The target is the S-adenosylmethionine-dependent methyltransferase domain-containing protein, a bacterial protein.

Target sequence: MEAAGSVPPTIEVREGGIRYLVSPREGQKTGAFLDQRDNRLLVGRLAQGDALDVFTYQGLFALHLAGPCPRVLAVDSSPAALAVARRNAELNGRGNVEWREANGFDLLRALEREGRTFGTIVLDPPAFAKQKSAVHRALSGYKEINLRALRLLAPGGVLFTASCSFHVNRAAFLDMLAAAAADSGRRVALERVTGQSSDHPELLTVPETGYLKGAVLRTLA

Starting binder sequence: MESFEEILANISDRDYFAFLEALDRGDLDRYRRDRNGRYYRVGDHEFQSEQDFQDFVDYLEDQ

Here is the predicted structure of the unmutated complex.
């Protein structure tokens, strides 16, 4: 087959001991795919207990979790994305990730009904607001997934949560997290506020270049 | 069958955010899947035309 024409352009990326394939031509807008590198490395260092990766896409967070965590549940609604995620898992010899095709909102509700808990949860959803008029609806969506995730955390568990919605500013994102924490009934510490990776910096004088907002939250009980 | 405006107004958050996820993944073919023609559906909502489906996509991608 290789003699029939051009090879599709993919690149093998190495990131903290994890290998995965990236198609530069197709560009990925979800969760600031390449600008999450520092956050993926951070999550791997913070990981504990069993892990849940919602909106896993091509499995990059899940692969960083699969080293330190005994089991990882990784969820995405796209079967095509999960097919790539499984290929990435094979590249790394990871057999402890359960890949599940599901609506993330449904999955979180189901896990809560089942009484499941996780030591580490990652929420890296796609942009829920692609325009200013969608910001209120987006914040409602972000609040729901964060509220559910906080309820699923084991005591002392950690949540990494992000928004790549250009029109959702950092203050609104953090206010949403505070509201989710209050509604969760859990004592929640904000351990870290994160941004884009060092190779995708925010420009201080051009605030609109800072579109990726992230936070590390930890339950205190 | 509905116009894109009616769908935007009536679509559940669950289906709306799932569509945004699919849009972000470049995975819209499952909303256009057909055996003998095109299906233009999101959740329980059926678009009245291919053009209304494309207008929905364009609206969501604008800005």
């Amino acid at each position: 087959m290789e003699a029939a024409g051009s090879v599709p352009p993919t690149i093998e990326v190495r990131e903290g001991g994890i290998r995965y394939l990236v198609s530069p031509r197709e560009g990925q807008k979800t969760g600031a795919f390449l600008d999450q590198r520092d956050n993926r490395l951070l999550v791997g260092r913070l990981a504990q207990g069993d892990a849940l990766d919602v909106f896993t896409y091509q499995g990059l967070f899940a692969l960083h979790l699969a080293g330190p965590c005994p089991r990882v549940l990784a969820v995405d609604s796209s079967p095509a994305a999960l097919a790539v995620a499984r290929r990435n898992a094979e590249l790394n010899g990871r057999g402890n990730v359960e890949w599940r095709e599901a609506n993330g909102f449904d999955l979180l509700r189901a896990l809560e009904r089942e009484g499941r808990t996780f030591g580490t949860i990652v929420l890296d959803p796609p942009a829920f607001a692609k325009q200013k008029s969608a910001v209120h609806r987006a914040l409602s969506g972000y609040k729901e997934i964060n509220l559910r995730a906080l309820r699923l955390l084991a005591p002392g568990g950690v949540l990494f949560t992000a928004s790549c919605s250009f029109h959702v500013n950092r203050a609104a994102f953090l206010d949403m997290l505070a509201a989710a924490a209050a509604d969760s009934g859990r004592r929640v510490a904000l351990e870290r506020v994160t941004g884009q990776s060092s190779d995708h910096p925010e420009l201080l004088t051009v605030p609109e270049t800072g579109y990726l907002k992230g936070a590390v939250l930890r339950t205190l009980a | 069958m509905e116009s894109f405006e009616e769908i935007l107004a009536n679509i559940s958050d669950r289906d709306y955010f799932a569509f945004l996820e699919a849009l972000d993944r470049g995975d819209l073919d499952r909303y256009r899947r057909d055996r003998n023609g095109r299906y233009y559906r999101v959740g329980d909502h059926e678009f009245q035309s291919e053009q209304d489906f494309q207008d929905f996509v364009d609206y969501l991608e604008d800005q």

Every structure here, and every judgement of tighter or looser binding, is computed, taken from how favorably a structure prediction model rates the interface of each variant; nothing has been measured.

Flagging Leu8Val/Asp13Pro/Leu20Glu — probably much looser than the running best, which is still the starting binder. In that binder, Asp13 opens the second helix with a salt bridge to the target's Arg137, and Leu20, further along the same helix, rests against the target's Phe128. Leu8, in the first helix, lies only near Arg137. With the three mutations the model no longer settles on a trustworthy placement, so no new contacts can be read. A plausible reason is that proline has no charge to offer Arg137, while glutamate sets a charge against greasy Phe128. None of the three is kept.

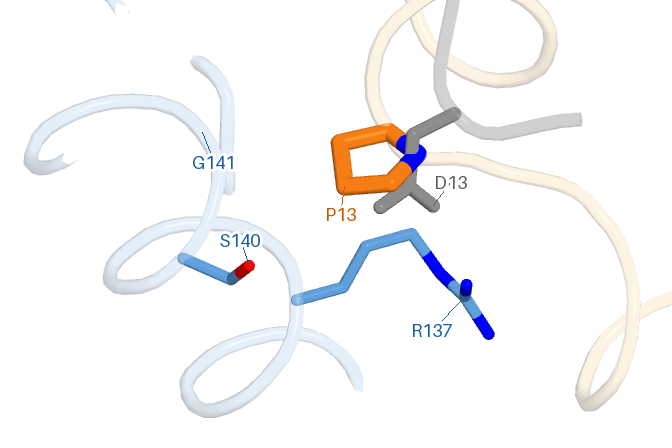
Close-up of Asp13Pro, with the old side chain in gray, the new one in orange and the target's Arg137, Ser140 and Gly141 in blue. In every panel, a dashed line is a polar contact in that particular model; some don't hold up in repeat predictions, and the text doesn't count them.

If Tyr16Glu/Glu21Thr is engineered into this binder, the target is predicted to find it a much looser partner. Both positions are in the second helix. Tyr16 lies against the target's Arg137, and Glu16 replaces that contact with a salt bridge to the same residue. Glu21 touches Phe55, Ser77 and Pro126 and hydrogen-bonds to Ser77, although it sits close to the like-charged Asp76; Thr21 keeps only Pro126. Perhaps one new charge pair cannot repay the lost aromatic surface at 16 and the lost reach at 21. The running best stands.

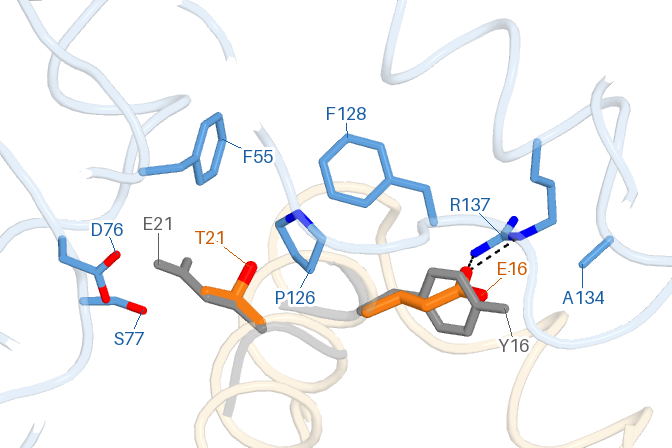
Close-up of Glu21Thr and Tyr16Glu beside the target's Phe55, Asp76, Ser77, Pro126, Phe128, Ala134 and Arg137.

Should the binder carry Ser12Tyr/Tyr16Ser, its affinity for the target is expected to fall. This step in effect moves a tyrosine from the second helix to the loop before it. Ser12 does little at the interface, whereas Tyr12 reaches Phe128, Ala134 and Arg137 and hydrogen-bonds to the backbone of Phe128. Ser16, however, no longer covers Arg137, and nearby Ile11 gives up its backbone hydrogen bond to that residue. Arg14 also loses its packing against Asn103 and Asp106. The likely lesson is that an aromatic ring at 12 does not make up for one missing at 16. The mutations are dropped.

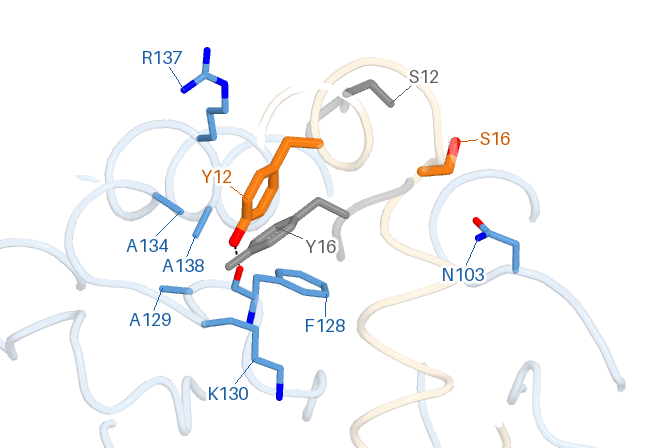
Close-up of Ser12Tyr and Tyr16Ser, with the old binder laid onto the new pose, near the target's Asn103, Phe128, Ala129, Lys130, Ala134, Arg137 and Ala138.

Flagging Arg14Ser/Asp27Leu — probably much looser than the running best. Arg14, near the start of the second helix, forms a salt bridge with the target's Asp106 and lies along Asn103. Asp27, in the loop after that helix, hydrogen-bonds to Ser78. The altered binder has no dependable modelled pose. Serine is short and uncharged, so it cannot answer Asp106, and leucine cannot hydrogen-bond through its side chain; either loss may contribute. Both residues revert.

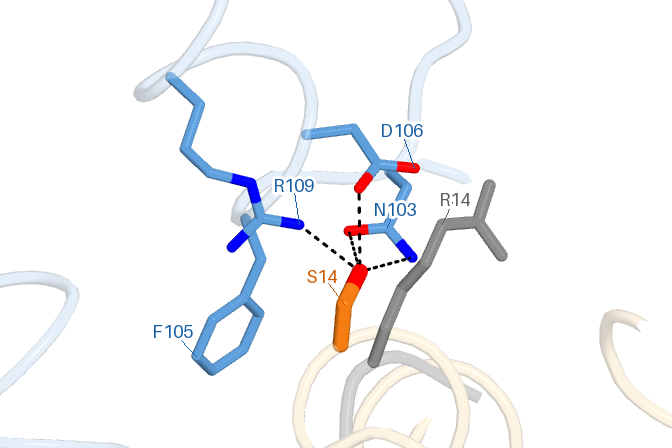
Close-up of Arg14Ser beside the target's Asn103, Phe105, Asp106 and Arg109.

If Phe17Leu/Asp27Glu is engineered into this binder, the target is predicted to find it a much looser partner. Phe17, in the second helix, is the broadest greasy contact of the starting binder, touching the target's Phe105, Phe128, Arg137, Ala138 and Gly141. Asp27Glu keeps the negative charge near Ser78 and merely lengthens the side chain. The model again fails to place the complex reliably. Leucine is greasy but lacks an aromatic ring, which may leave this pocket poorly filled, though the pair is not separated here. The running best is unchanged.

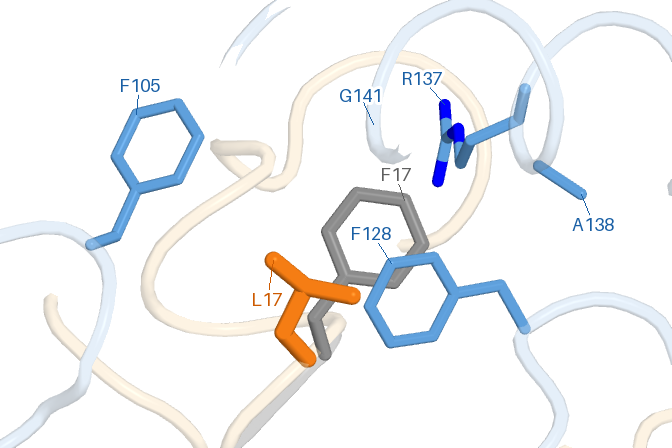
Close-up of Phe17Leu beside the target's Phe105, Phe128, Arg137, Ala138 and Gly141.

Should the binder carry Leu20Val/Tyr59Trp, its affinity for the target is expected to rise. In the second helix, Val20 keeps the contact with the target's Phe128 and adds Pro126 and Lys130. In the third helix, Trp59 still covers Gln131 and keeps its backbone hydrogen bond there, but loses the one Tyr59 made to Ser133. Glu5, in the first helix, now bonds to Ser133 instead. Valine's compact, greasy shape may suit this patch, although the step does not show which mutation matters more. Both are carried forward in the new running best.

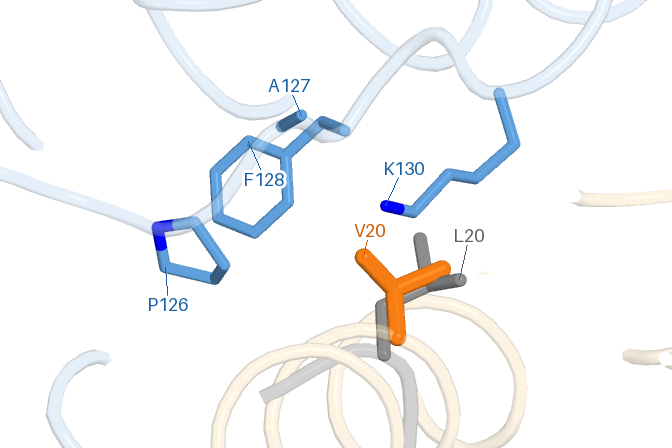
Close-up of Leu20Val beside the target's Pro126, Ala127, Phe128 and Lys130.

Flagging Ser12Ala/Asp27Glu/Glu61Arg — probably much looser than the running best. Glu27 gains a hydrogen bond to the target's Ser78, which Asp27 now only approaches. Ala12 stays at the edge of Arg137, as Ser12 did, and residue 61 of the third helix has no steady target contact before or after. The losses fall elsewhere: Glu5 lets go of Ser133, and Tyr16 gives up Phe128 and a hydrogen bond to the backbone of Lys130. Why these mutations should disturb those residues is not clear from the contacts. All three are discarded.

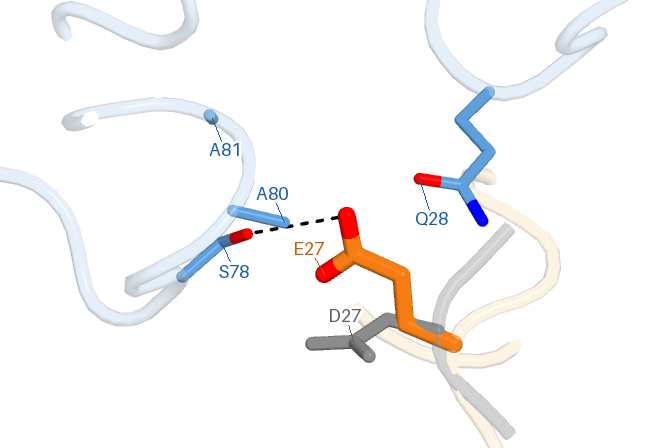
Close-up of Asp27Glu near the target's Gln28, Ser78, Ala80 and Ala81.

If Glu5Gln/Leu8Asn is engineered into this binder, the target is predicted to find it a looser partner. Both residues are in the first helix. Glu5 hydrogen-bonds to the target's Ser133, and Gln5 has no steady contact. Leu8 lies on Gln131 while its backbone hydrogen-bonds to Arg137; Asn8 keeps only the backbone bond. Tyr16 and Val20 also lose some of their packing, and a regained bond from Asp27 to Ser78 does not offset this. Asparagine is smaller and more polar than leucine, which may explain the lost packing at 8. The running best stays put.

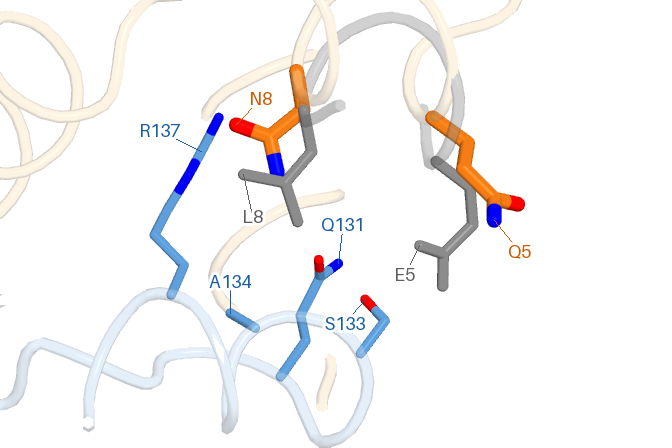
Close-up of Leu8Asn and Glu5Gln beside the target's Gln131, Ser133, Ala134 and Arg137.

Should the binder carry Arg14Tyr/Tyr16Leu, its affinity for the target is expected to fall steeply. In the running best, Arg14 pairs with the target's Asp106 despite the like charge of nearby Arg109. Tyr16 lies on Phe128, Ala134 and Arg137 and hydrogen-bonds to the backbone of Phe128 and Lys130. No reliable pose emerges for the variant. Tyrosine brings no positive charge to Asp106, and leucine has no hydroxyl for hydrogen bonding, so both positions are plausible culprits. Neither mutation is kept.

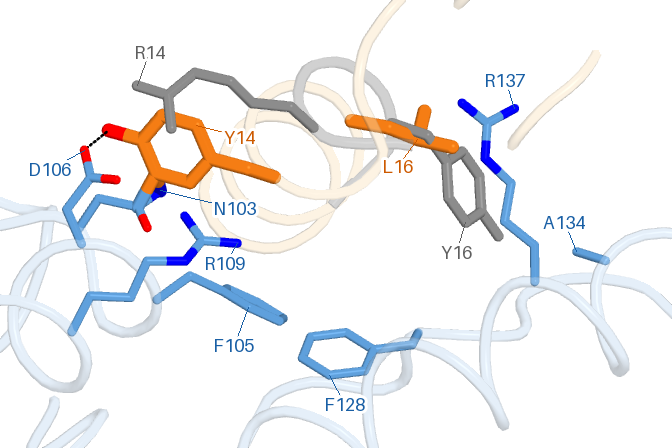
Close-up of Arg14Tyr and Tyr16Leu beside the target's Asn103, Phe105, Asp106, Arg109, Phe128, Ala134 and Arg137.

Flagging Tyr16Ser/Glu21Ile/Glu61Asn — probably much looser than the running best. Ser16 is too small to cover what Tyr16 covers on the target, namely Phe128, Ala134 and Arg137, and that may be the main harm. Ile21 removes a charge from beside Asp76 but also gives up the hydrogen bonds to Ser77. Residue 61 has no steady contact to lose. Since the variant's placement is unreliable, Ile21 cannot be judged on its own. The running best remains.

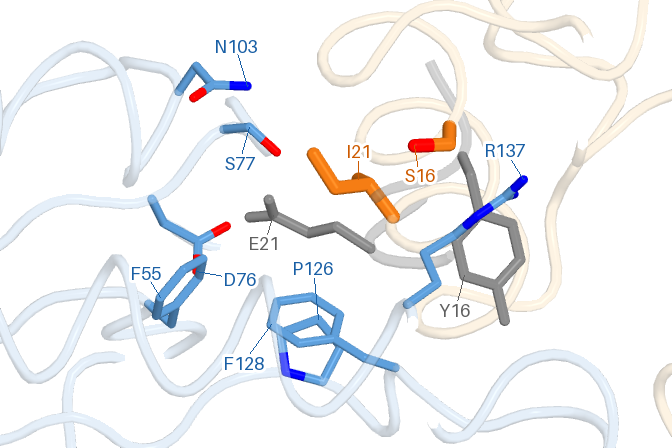
Close-up of Tyr16Ser and Glu21Ile, with the variant laid onto the earlier design's pose, near the target's Phe55, Asp76, Ser77, Asn103, Pro126, Phe128 and Arg137.

If Ile11Leu/Gln63Asn is engineered into this binder, the target is predicted to find it an essentially unchanged partner. Leu11, in the loop before the second helix, keeps the backbone hydrogen bond to the target's Arg137, a bond that does not depend on the side chain. Gln63, at the binder's tail, rests on Phe166, and the shorter Asn63 does not. A few contacts made by Glu5, Asp13 and Tyr16 also disappear, with little predicted cost. With no gain to show, the mutations are not adopted.

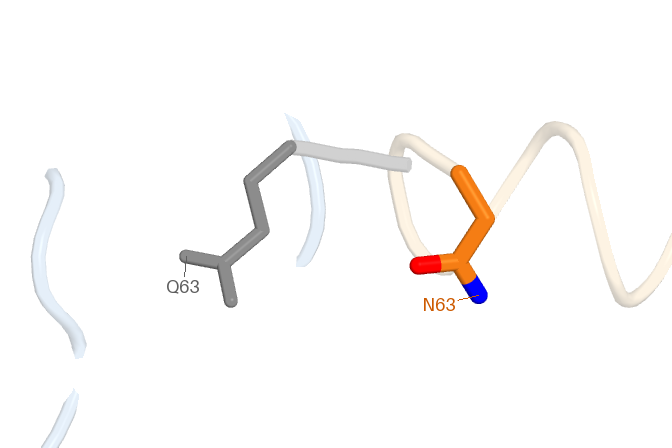
Close-up of Gln63Asn, with the old binder laid onto the new pose and no target residue close enough to be drawn.

Should the binder carry Arg14Asn/Glu21Arg, its affinity for the target is expected to fall steeply. Asn14 has no charge with which to hold the target's Asp106. Arg21 would place a positive charge near Asp76, which looks attractive on paper, but the long, charged side chain must also share space with Phe55 and Pro126. The model finds no dependable pose, so the two effects cannot be separated; losing the Arg14 salt bridge is one likely cause. The running best is retained.

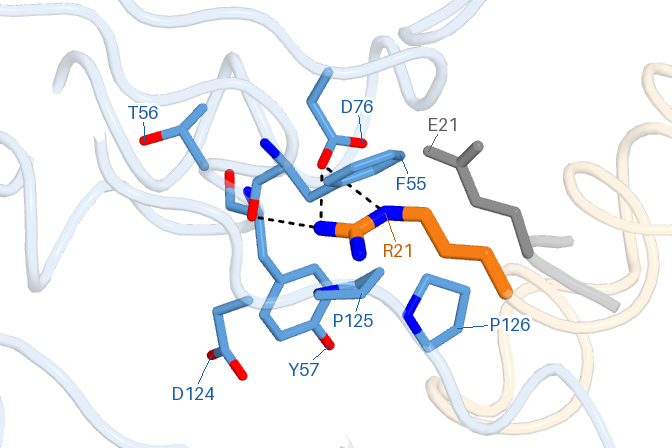
Close-up of Glu21Arg beside the target's Phe55, Thr56, Tyr57, Asp76, Asp124, Pro125 and Pro126.

Flagging Phe17Tyr/Leu60Met — probably indistinguishable from the running best. Tyr17 keeps every contact of Phe17, on the target's Phe105, Phe128, Arg137 and Gly141, and adds hydrogen bonds to the backbone of Arg137 and Gly141. Met60, in the third helix, lies on Lys130 and keeps its backbone bond to Gln131, just as Leu60 does. Tyr16 loses its bond to the backbone of Lys130, which may cancel part of the gain. The pair is not carried forward.

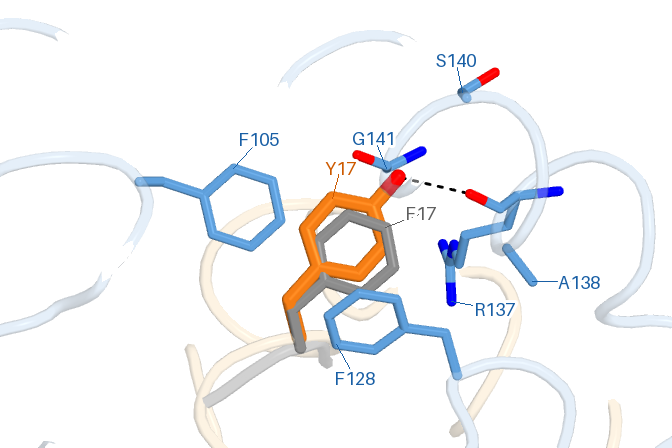
Close-up of Phe17Tyr beside the target's Phe105, Phe128, Arg137, Ala138, Ser140 and Gly141.

If Tyr16Phe/Glu21Arg/Glu61Pro is engineered into this binder, the target is predicted to find it a much looser partner. Phe16 keeps the aromatic ring but lacks the hydroxyl, so it cannot make Tyr16's hydrogen bonds to the backbone of the target's Phe128 and Lys130. Arg21 again replaces Glu21 beside Phe55 and Pro126, and Pro61 enters the third helix, where proline can disturb helical structure. Without a trustworthy pose, the blame cannot be divided. All three are rejected.

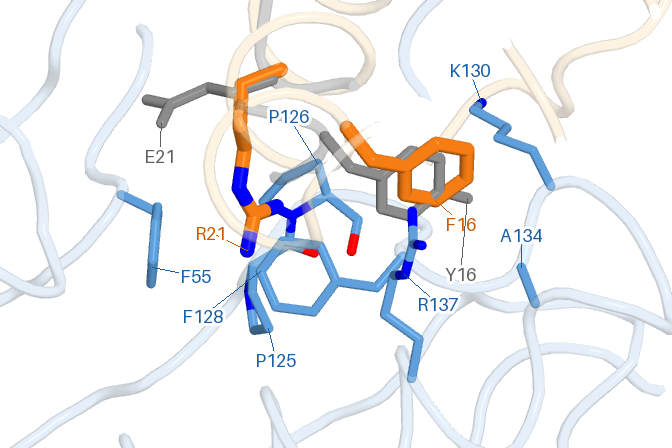
Close-up of Glu21Arg and Tyr16Phe, with the variant laid onto the earlier design's pose, near the target's Phe55, Pro125, Pro126, Phe128, Lys130, Ala134 and Arg137.

Should the binder carry Leu8Tyr/Asp24Asn/Glu61Lys, its affinity for the target is expected to fall steeply. Asp24, late in the second helix, touches the target's Pro126, hydrogen-bonds to the backbone of Ala127 and forms a salt bridge with Lys130. The neutral Asn24 keeps hydrogen bonds to both Ala127 and Lys130 but loses the salt bridge and the proline contact. Tyr8 shifts its packing from Gln131 to Arg137, and Lys61 gains a backbone bond to Gln131. Glu5 loses Ser133 once more. These mixed changes do not account for so large a drop. The running best holds.

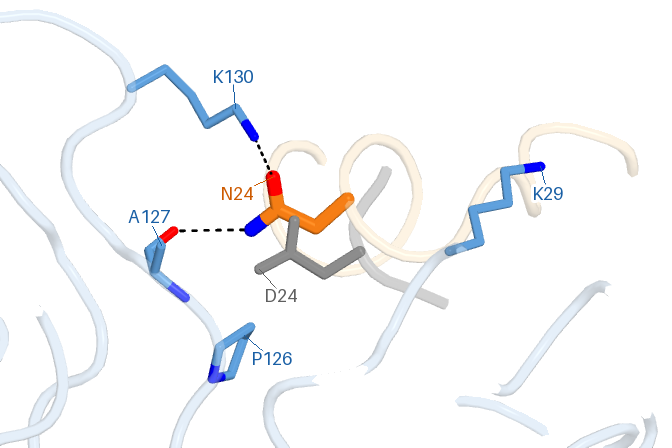
Close-up of Asp24Asn beside the target's Lys29, Pro126, Ala127 and Lys130.

Flagging Leu23Lys/Asp24Tyr — probably much looser than the running best. Leu23 sits at the fringe of the target's Lys29 and Lys130, and Lys23 would bring a third positive charge there. Tyr24 meanwhile removes the negative charge that pairs with Lys130. Repulsion among lysines is a reasonable suspicion, though no reliable pose exists to confirm it. Both mutations are set aside.

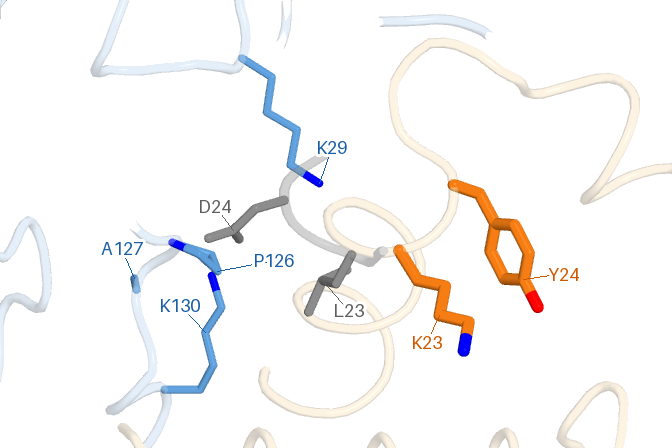
Close-up of Asp24Tyr and Leu23Lys, with the variant laid onto the earlier design's pose, near the target's Lys29, Pro126, Ala127 and Lys130.

If Phe17Tyr/Ala18Asp/Glu21Val is engineered into this binder, the target is predicted to find it a tighter partner. Tyr17 again adds hydrogen bonds to the backbone of the target's Arg137 and Gly141. Asp18, where alanine had no steady contact, hydrogen-bonds to Asn103, and Arg14 now does so too. Val21 gives up the bonds to Ser77 but still covers Phe55 and Pro126, and Asp24 loses its links to Ala127 and Lys130. Val21 also takes a negative charge away from Asp76, which may help. Phe17Tyr gave no clear gain alongside Leu60Met, so the benefit may lie in the other two mutations or in the combination. All three join the running best.

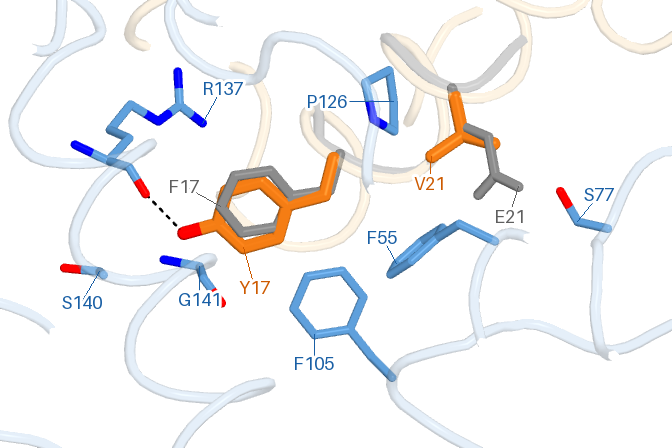
Close-up of Phe17Tyr and Glu21Val beside the target's Phe55, Ser77, Phe105, Pro126, Arg137, Ser140 and Gly141.

Should the binder carry Glu5Lys/Ser12Ala/Arg14Gln, its affinity for the target is expected to fall. Lys5 only nears the target's Ser133, where Glu5 hydrogen-bonds. Ala12 has no steady contact. Gln14 still lies on Phe105 but loses both the hydrogen bond to Asn103 and the salt bridge with Asp106. Glutamine is polar but uncharged, so the missing charge pair is a likely part of the cost. The running best is left as it was.

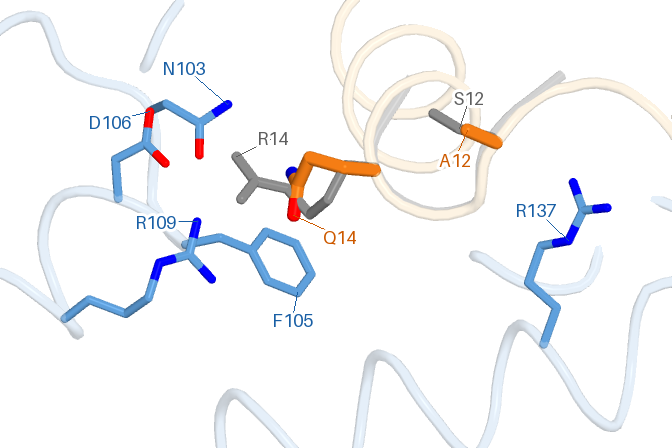
Close-up of Arg14Gln and Ser12Ala beside the target's Asn103, Phe105, Asp106, Arg109 and Arg137.

The overall best is therefore the starting binder with Phe17Tyr/Ala18Asp/Leu20Val/Glu21Val/Tyr59Trp, predicted to be a far tighter partner than the binder it came from.

Final binder sequence: MESFEEILANISDRDYYDFVVALDRGDLDRYRRDRNGRYYRVGDHEFQSEQDFQDFVDWLEDQ

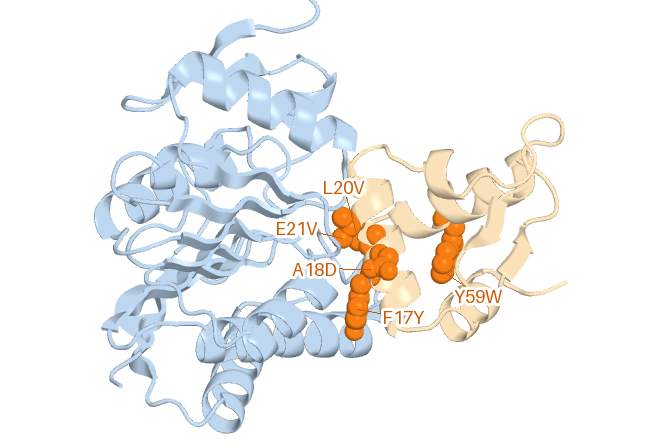
The whole final complex, with the target in pale blue, the binder in pale orange and the side chains that differ from the start as orange spheres.

What this target wants, so far as the predictions show, is a second helix that combines aromatic, greasy and well-placed charged side chains. They favor tyrosine at 16, against Phe128, Ala134 and Arg137: glutamate, serine, leucine and phenylalanine all appear in weaker variants, though always with companion mutations. Position 17 favors an aromatic residue, with tyrosine at least as good as phenylalanine and leucine suspect. Position 14 favors arginine, facing Asp106; serine, tyrosine, asparagine and glutamine all coincide with losses. Asp13, paired with Arg137, is best left alone.

Further along the helix, valine at 20 and 21 suits the greasy ground around Phe55, Pro126 and Phe128, and aspartate at 18 can reach Asn103. These three come from successful combinations, so their separate worth is unproven. Glutamate at 20 and arginine at 21 are poor bets, and isoleucine at 21 remains unjudged. Arg25, never altered, pairs with Asp76 and is worth keeping. Position 24 favors aspartate over asparagine or tyrosine, even though its contacts thin out in the final design, and a lysine at 23 risks crowding Lys29 and Lys130.

The outer helices play a supporting part. Glu5 suits Ser133 better than glutamine or lysine seems to, and Leu8 is safer than valine, asparagine or tyrosine. Trp59 covers Gln131, while Leu60 touches Lys130 and appears to tolerate methionine. Ile11 and Gln63 also seem tolerant of close relatives. Changes at 12, 27 and 61 never accompany a gain, but their own effects are not isolated. Above all, the predictions advise against giving up the aromatic ring at 17, the tyrosine at 16 or the positive charge at 14 in exchange for a new contact elsewhere.